Side-chain recognition between a minibinder and a bacterial tyrosine phosphatase

The target is a protein-tyrosine-phosphatase from Hyphomicrobiales, and the sequence shown may be one domain of it.

Target sequence: MTAQPKTSILFVCLGNICRSPLAEGVFGHVLEEHGTRGGFLLDSAGTGGWHIGSPPDRRSIAVAARNGLDISGLRARKIMADDFHRFDIILGMDRANVADLQRIAPAPTRAKIHLYLDFAQGRASDVPDPYYGDAKDFENVYRMIRNASESLAGRLPDRAPAPESGQASSTM

Starting binder, an 83-residue minibinder: MVEKLKELLKGPPTAEEIIEVAEFLLEEAEEEKKEKDPEERKELEFFIFHLKRFLRYVRRYKKDDPEKVRKALKRFVKRVLNN

This is the structural model for those sequences.
């Protein structure tokens, strides 16, 4: 029994209260259904800092709860420079998130940044920001994230950076 | 600058009118930010943050559901302008 390197994924939206905590929670749940959760480190963050410390938006909590998922324990945080080094894969929920991430990322780390639906499904499209929307907007976002999470779980074993070198890496 | 958006709520504004006023306000706020020290511009940055978020939402729905745009304006005014 050996500690294996985990695939680390950061989900990023603007405020880290509506979309990215839902993506984090839903993907974790999908991985549990597949029996592969233990191979992953999941987190989420925002490109803006105006909601730091807040739980997810009540409407995101509600849509998750209706689908058997409790995300109410998550807390918003702002993306940090160290995130670009700590995570293998960084997924912006929309093109504006990706642009912001590219602007602030150290140059060697920019290859880690992808558009969420493009990475998960090969579709260059956005998960729309529901913050100023209604319950239908949140239901739509949940559905998009659920579908993308299933696709992402199916793709990630091919993308996992799990070197076989077997280094007794005491680093980390 | 915020009074222009509040004035729109007094009549039934079109989605285009809402977007035009919001885009104008965003441009003004971004220019004003350049003239302020980082400490002085936190309130303005909060306004810009929410205005960009608002614009992205309303642009998505302007042709399909103008009533969603008007409801979003009411939410923006309540959450950002009247706090």
């Amino acid at each position: 029994m050996t500690a294996q390197p985990k695939t680390s994924i950061l989900f990023v939206c603007l405020g880290n209260i509506c979309r990215s905590p839902l993506a984090e929670g839903v993907f974790g749940h999908v991985l549990e259904e597949h029996g592969t959760r233990g191979g992953f480190l999941l987190d989420s963050a925002g490109t803006g800092g105006w909601h730091i410390g807040s739980p997810p938006d009540r409407r995101s909590i509600a849509v998750a709860a209706r689908n058997g998922l409790d995300i109410s324990g998550l807390r918003a945080r702002k993306i940090m420079a160290d995130d670009f080094h700590r995570f293998d894969i960084i997924l912006g929920m929309d093109r504006a998130n990706v642009a912001d991430l590219q602007r602030i990322a150290p140059a060697p780390t920019r290859a880690k940044i992808h558009l969420y639906l493009d990475f998960a499904q090969g579709r260059a499209s956005d998960v729309p920001d529901p913050y100023y929307g209604d319950a239908k907007d949140f239901e739509n976002v949940y559905r998009m994230i659920r579908n993308a999470s299933e696709s992402l779980a199916g793709r990630l074993p091919d993308r996992a950076p799990a070197p076989e070198s077997g280094q007794a890496s005491s680093t980390m | 600058m915020v009074e222009k958006l509040k004035e729109l709520l007094k009549g039934p504004p079109t989605a285009e009118e809402i977007i035009e006023v919001a885009e104008f306000l965003l441009e003004e706020a971004e220019e004003e930010k350049k003239e302020k020290d980082p400490e002085e511009r936190k309130e303005l940055e909060f306004f810009i943050f929410h205005l960009k978020r608002f614009l992205r939402y309303v642009r998505r729905y302007k042709k399909d559901d103008p009533e969603k745009v008007r409801k979003a304006l009411k939410r923006f005014v309540k959450r950002v302008l009247n706090n």

The site lies mostly in target loops, which carry L14, G15, W50, H51 and the stretch from D126 to D134, with D137 on a helix. The binder meets it with its third and fourth helices. All structures and binding effects here are computed estimates, and only experiment could confirm them. Each design is made from the running best, initially the starting binder, and compared with it.

Should Y become H at position 57, in the binder's third helix, recognition is predicted to deteriorate sharply. The tyrosine lies against target Y132, G133 and D137 and hydrogen bonds to D137. Histidine yields no reliable model of the complex, perhaps because its shorter ring cannot span the same distance.

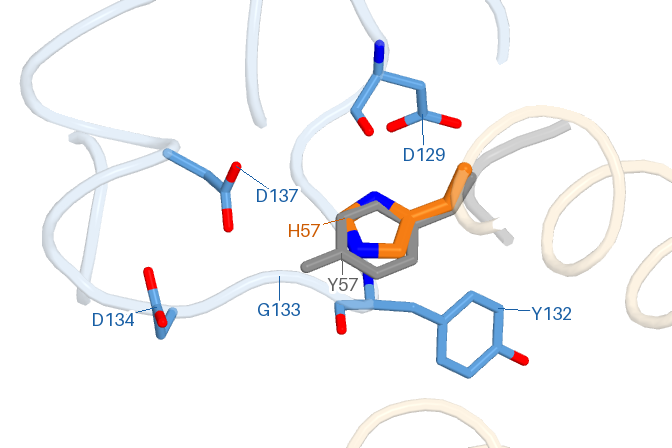
Y to H at binder position 57 near target Y132, G133 and D137, with the old side chain gray, the new one orange and target residues blue. These views use one predicted model apiece and draw its polar contacts as dashes; the description keeps to bonds found in a majority of the models.

The variant with E to P at position 45, in the same helix, is predicted to perform on par with the running best. Both residues rest against target W50, which suggests that this contact needs no charge. The glutamate stays.

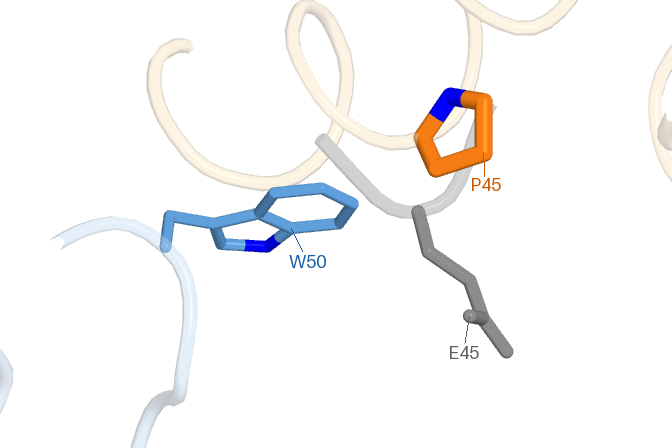
E to P at binder position 45, beside target W50.

For R to I at position 53, also in the third helix, the computed consequence is little difference. Arginine packs against target L14, Y131 and Y132, hydrogen bonds to H51 and forms a salt bridge with D129. Isoleucine keeps only the nonpolar contacts, which apparently can suffice, but it is not adopted.

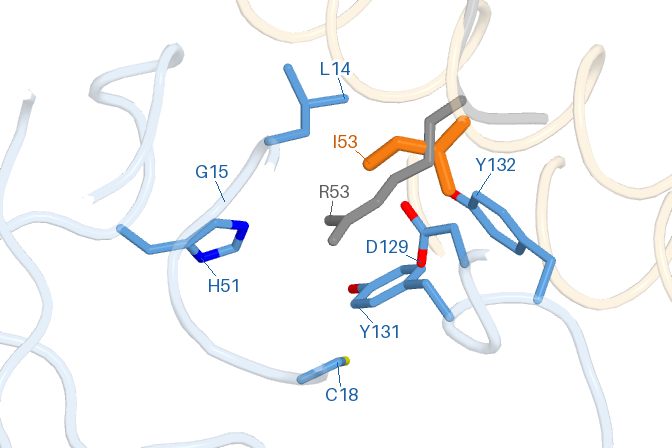
R to I at binder position 53, among target L14, H51, D129, Y131 and Y132.

Assuming the binder acquires R to M at position 53, the complex is expected to be less stable. Methionine cannot replace the salt bridge, and its placement is uncertain. Since isoleucine is tolerated, shape may matter more than hydrophobicity alone.

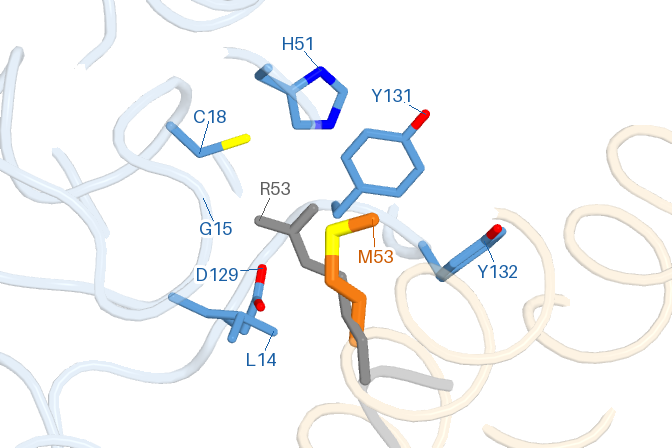
R to M at binder position 53, with target L14, D129, Y131 and Y132.

If R gives way to T at position 56, in the third helix, predicted recognition continues essentially unaltered. Arginine only grazes target L14, D94 and A96, and threonine grazes D94, so little seems to be at stake. The arginine is retained.

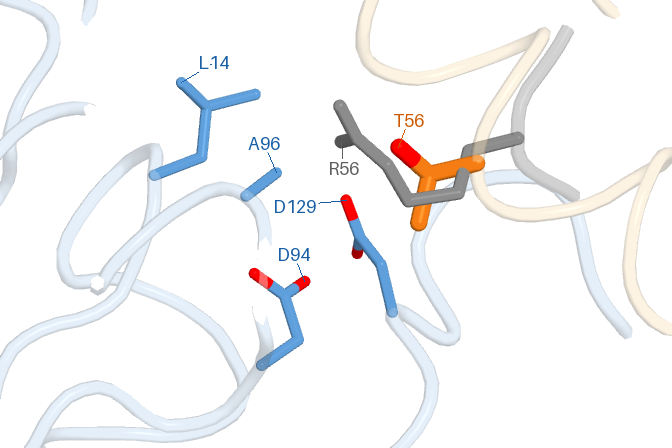
R to T at binder position 56, near target L14, D94 and A96.

The variant with A to I at position 72, in the fourth helix, performs far worse than the running best in the prediction. Alanine just brushes target Y132, and no dependable complex emerges with isoleucine. A bulky branched group may crowd the tyrosine or disturb the binder's own helix packing.

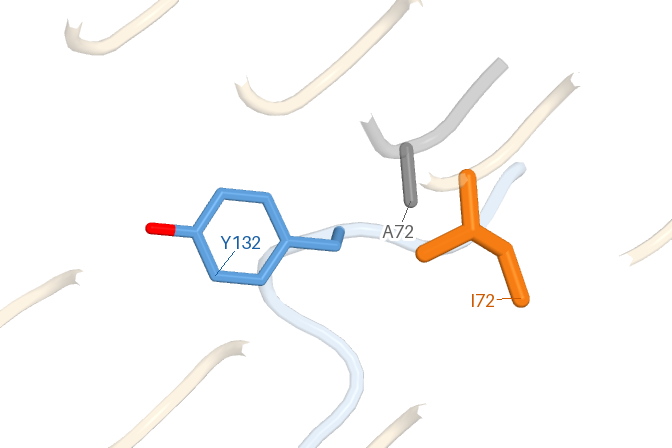
A to I at binder position 72, beside target Y132.

Changing Y to L at position 57 brings a large predicted loss, with no trustworthy binding arrangement. Leucine has neither the aromatic face that meets target Y132 nor a hydroxyl for D137. Together with the histidine result, this suggests a need for tyrosine's length and polar tip.

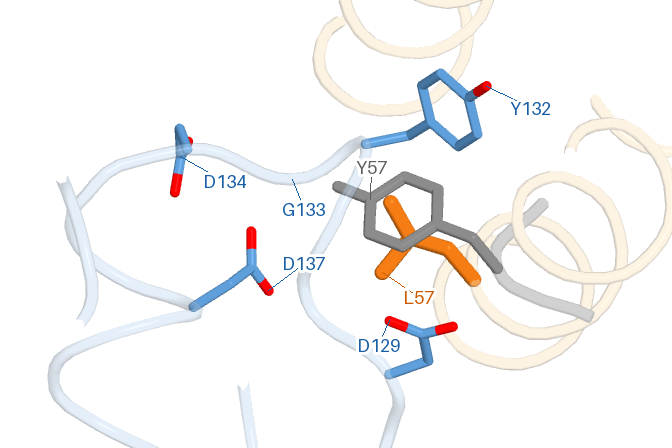
Y to L at binder position 57, near target Y132, G133 and D137.

With R to Y at position 53, the modelled complex is less stable and its geometry is unresolved. A rigid ring may fit poorly where arginine threads among target L14, Y131 and Y132, and it offers no positive charge to D129.

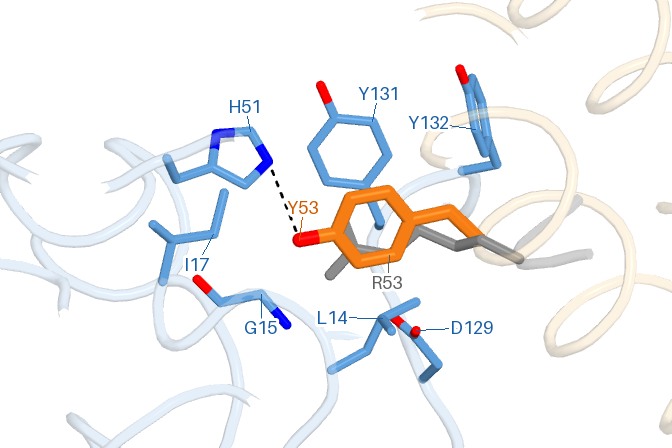
R to Y at binder position 53, among target L14, H51, D129, Y131 and Y132.

Should R become E at position 79, in the fourth helix, recognition is expected to stay about the same. Arginine packs against target Y131 and hydrogen bonds to its backbone, but sits near the like charge of target R59. Glutamate removes that repulsion while scarcely reaching Y131. Binder R75 also loses its hydrogen bond to the Y132 backbone and now lies near target R59. These effects may cancel, and the substitution is set aside.

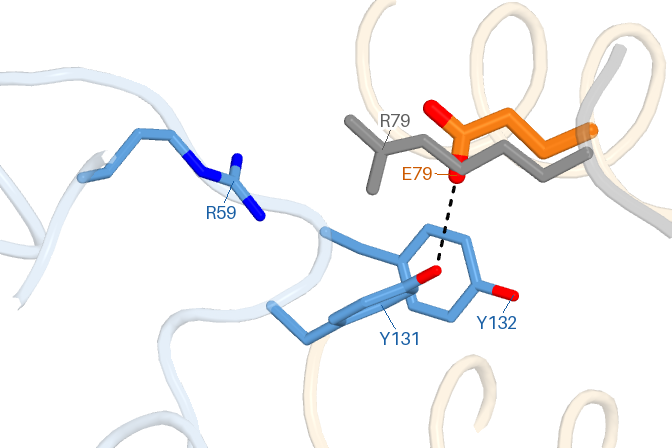
R to E at binder position 79, with target R59, Y131 and Y132.

The variant with H to W at position 50, in the third helix, is predicted to perform far worse than the running best. Histidine lies against target Y131 and hydrogen bonds to Y132. Tryptophan gives no credible placement, plausibly because its double ring is too large here.

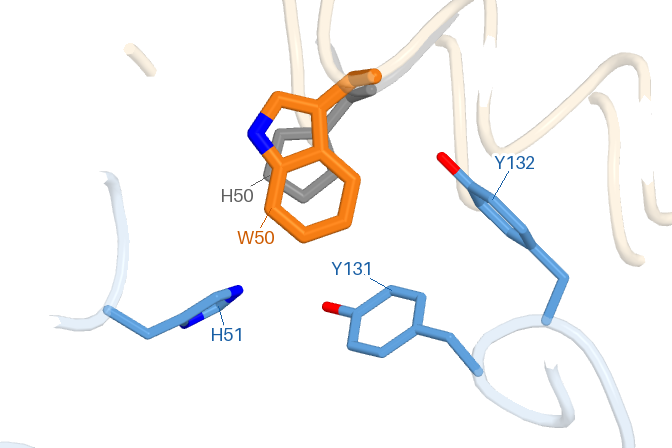
H to W at binder position 50, near target H51, Y131 and Y132.

For R to T at position 53, the computed consequence is a large loss, and the binder finds no well-defined position. Threonine is branched like isoleucine but smaller and more polar, so it probably supplies neither enough packing against target L14, Y131 and Y132 nor the reach to D129.

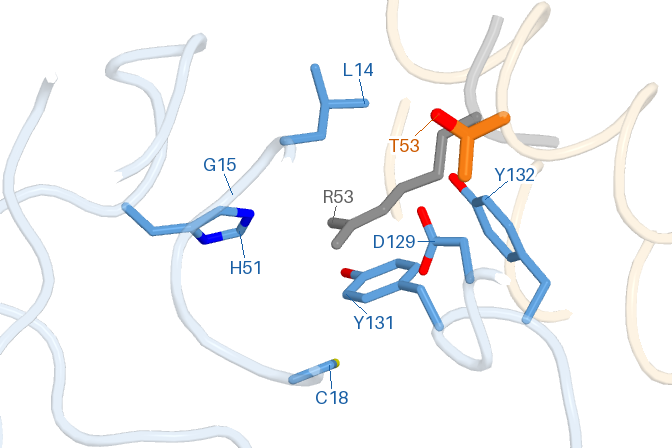
R to T at binder position 53, with target L14, D129, Y131 and Y132.

Assuming the binder acquires R to Y at position 56, the complex should be about as stable as before, by prediction. Where arginine made only glancing contact, tyrosine packs against target D94, P128 and D129 and hydrogen bonds to D126. Binder R53 meanwhile comes near the like charge of target R19, which may offset the added contacts. The substitution is not kept.

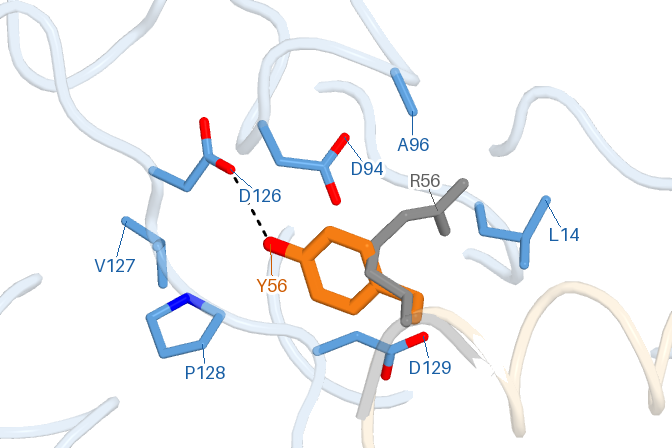
R to Y at binder position 56, near target D94, D126, P128 and D129.

If Y is changed to F at position 61, in the third helix, predicted recognition is much the same. Removing the hydroxyl removes a hydrogen bond to target D137 and leaves only a light touch. That bond appears dispensable, perhaps because binder Y57 and K68 also engage D137. The running best still has its starting sequence.

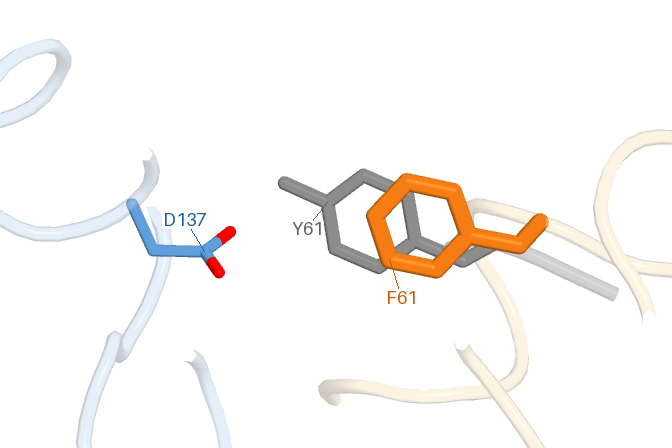
Y to F at binder position 61, beside target D137.

The variant with H to Q at position 50 is predicted to perform better than the running best, and takes its place. Glutamine keeps the hydrogen bond to target Y132 while giving up the packing against Y131. The contacts alone do not explain the gain, although a slim, flexible amide may bond with less crowding than a ring, consistent with the tryptophan result.

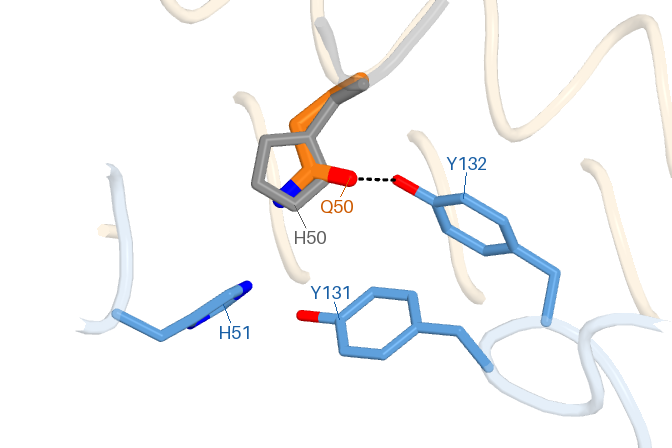
H to Q at binder position 50, near target H51, Y131 and Y132.

Changing R to L at position 79 brings a predicted gain and is carried forward alongside Q50. Leucine gives up the hydrogen bond to the backbone of target Y131, but packs against both Y131 and Y132 and puts no charge near target R59. Binder R75 also picks up a hydrogen bond to the G133 backbone. Glutamate relieved the same repulsion without benefit, so nonpolar packing probably contributes.

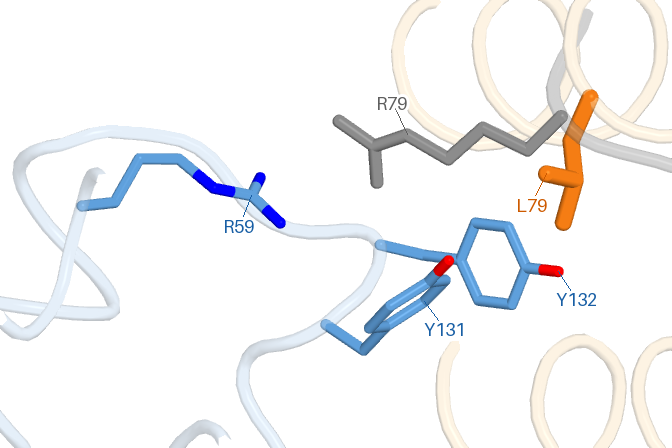
R to L at binder position 79, with target R59, Y131 and Y132.

When Y to L at position 57 is made in this updated binder, the complex is again expected to be far less stable, and cannot be modelled with confidence. Q50 and L79 apparently do not compensate for losing the tyrosine's contacts with target Y132, G133 and D137, so Y57 stays.

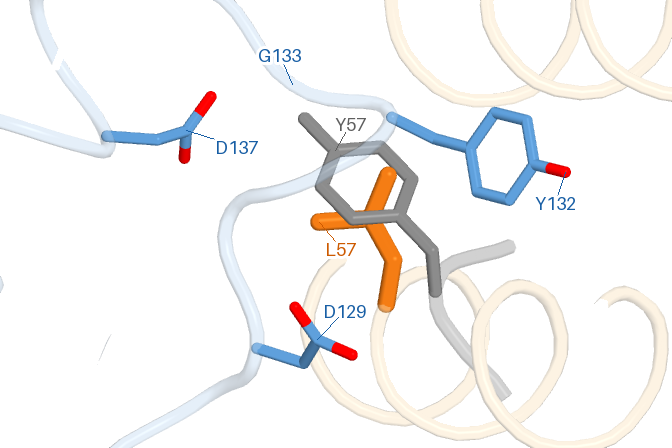
Y to L at binder position 57, with target D129, Y132, G133 and D137.

Should K become R at position 71, in the fourth helix, recognition is predicted to improve. Lysine has no lasting contact with the target, whereas arginine forms a salt bridge with target D134, probably helped by its longer reach and broad guanidinium group. This substitution is kept.

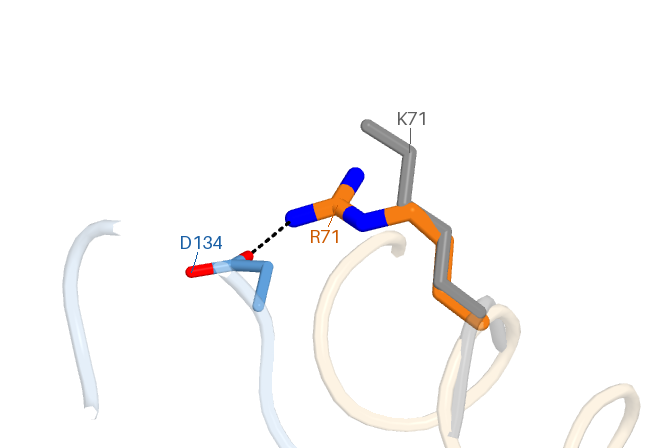
K to R at binder position 71, beside target D134.

The best design overall combines H to Q at position 50, R to L at position 79 and K to R at position 71. It is predicted to bind far better than the starting binder, through a confidently modelled interface.

Final sequence: MVEKLKELLKGPPTAEEIIEVAEFLLEEAEEEKKEKDPEERKELEFFIFQLKRFLRYVRRYKKDDPEKVRRALKRFVKLVLNN

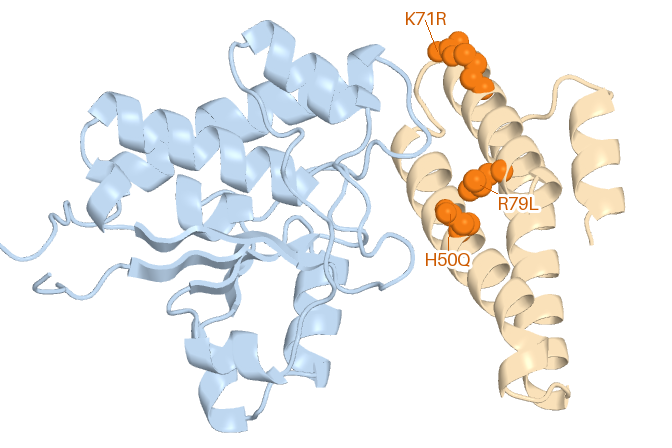
The final complex, with the target pale blue, the binder pale orange and the side chains that differ from the start as orange spheres.

The predictions favor a binder that surrounds target Y132 closely without crowding it. They call for tyrosine at binder position 57, reaching on to target D137, a slim hydrogen-bonding side chain such as glutamine at 50, a small residue at 72, and a nonpolar one such as leucine at 79. Arginine at 53 joins packing to polar bonds with target H51 and D129, and isoleucine is the only tested replacement that matches it. Binder F54, R75 and F76 also enclose Y132, while F46 and F49 cover target W50, although none of these was varied.

Along the target's acidic edge, the models favor positive partners, with binder R71 meeting D134 and K68 meeting D137. Binder positions 45, 56 and 61 tolerate the substitutions tried, without gain. The choices predicted to weaken binding are histidine or leucine at 57, tryptophan at 50, isoleucine at 72, and methionine, tyrosine or especially threonine at 53.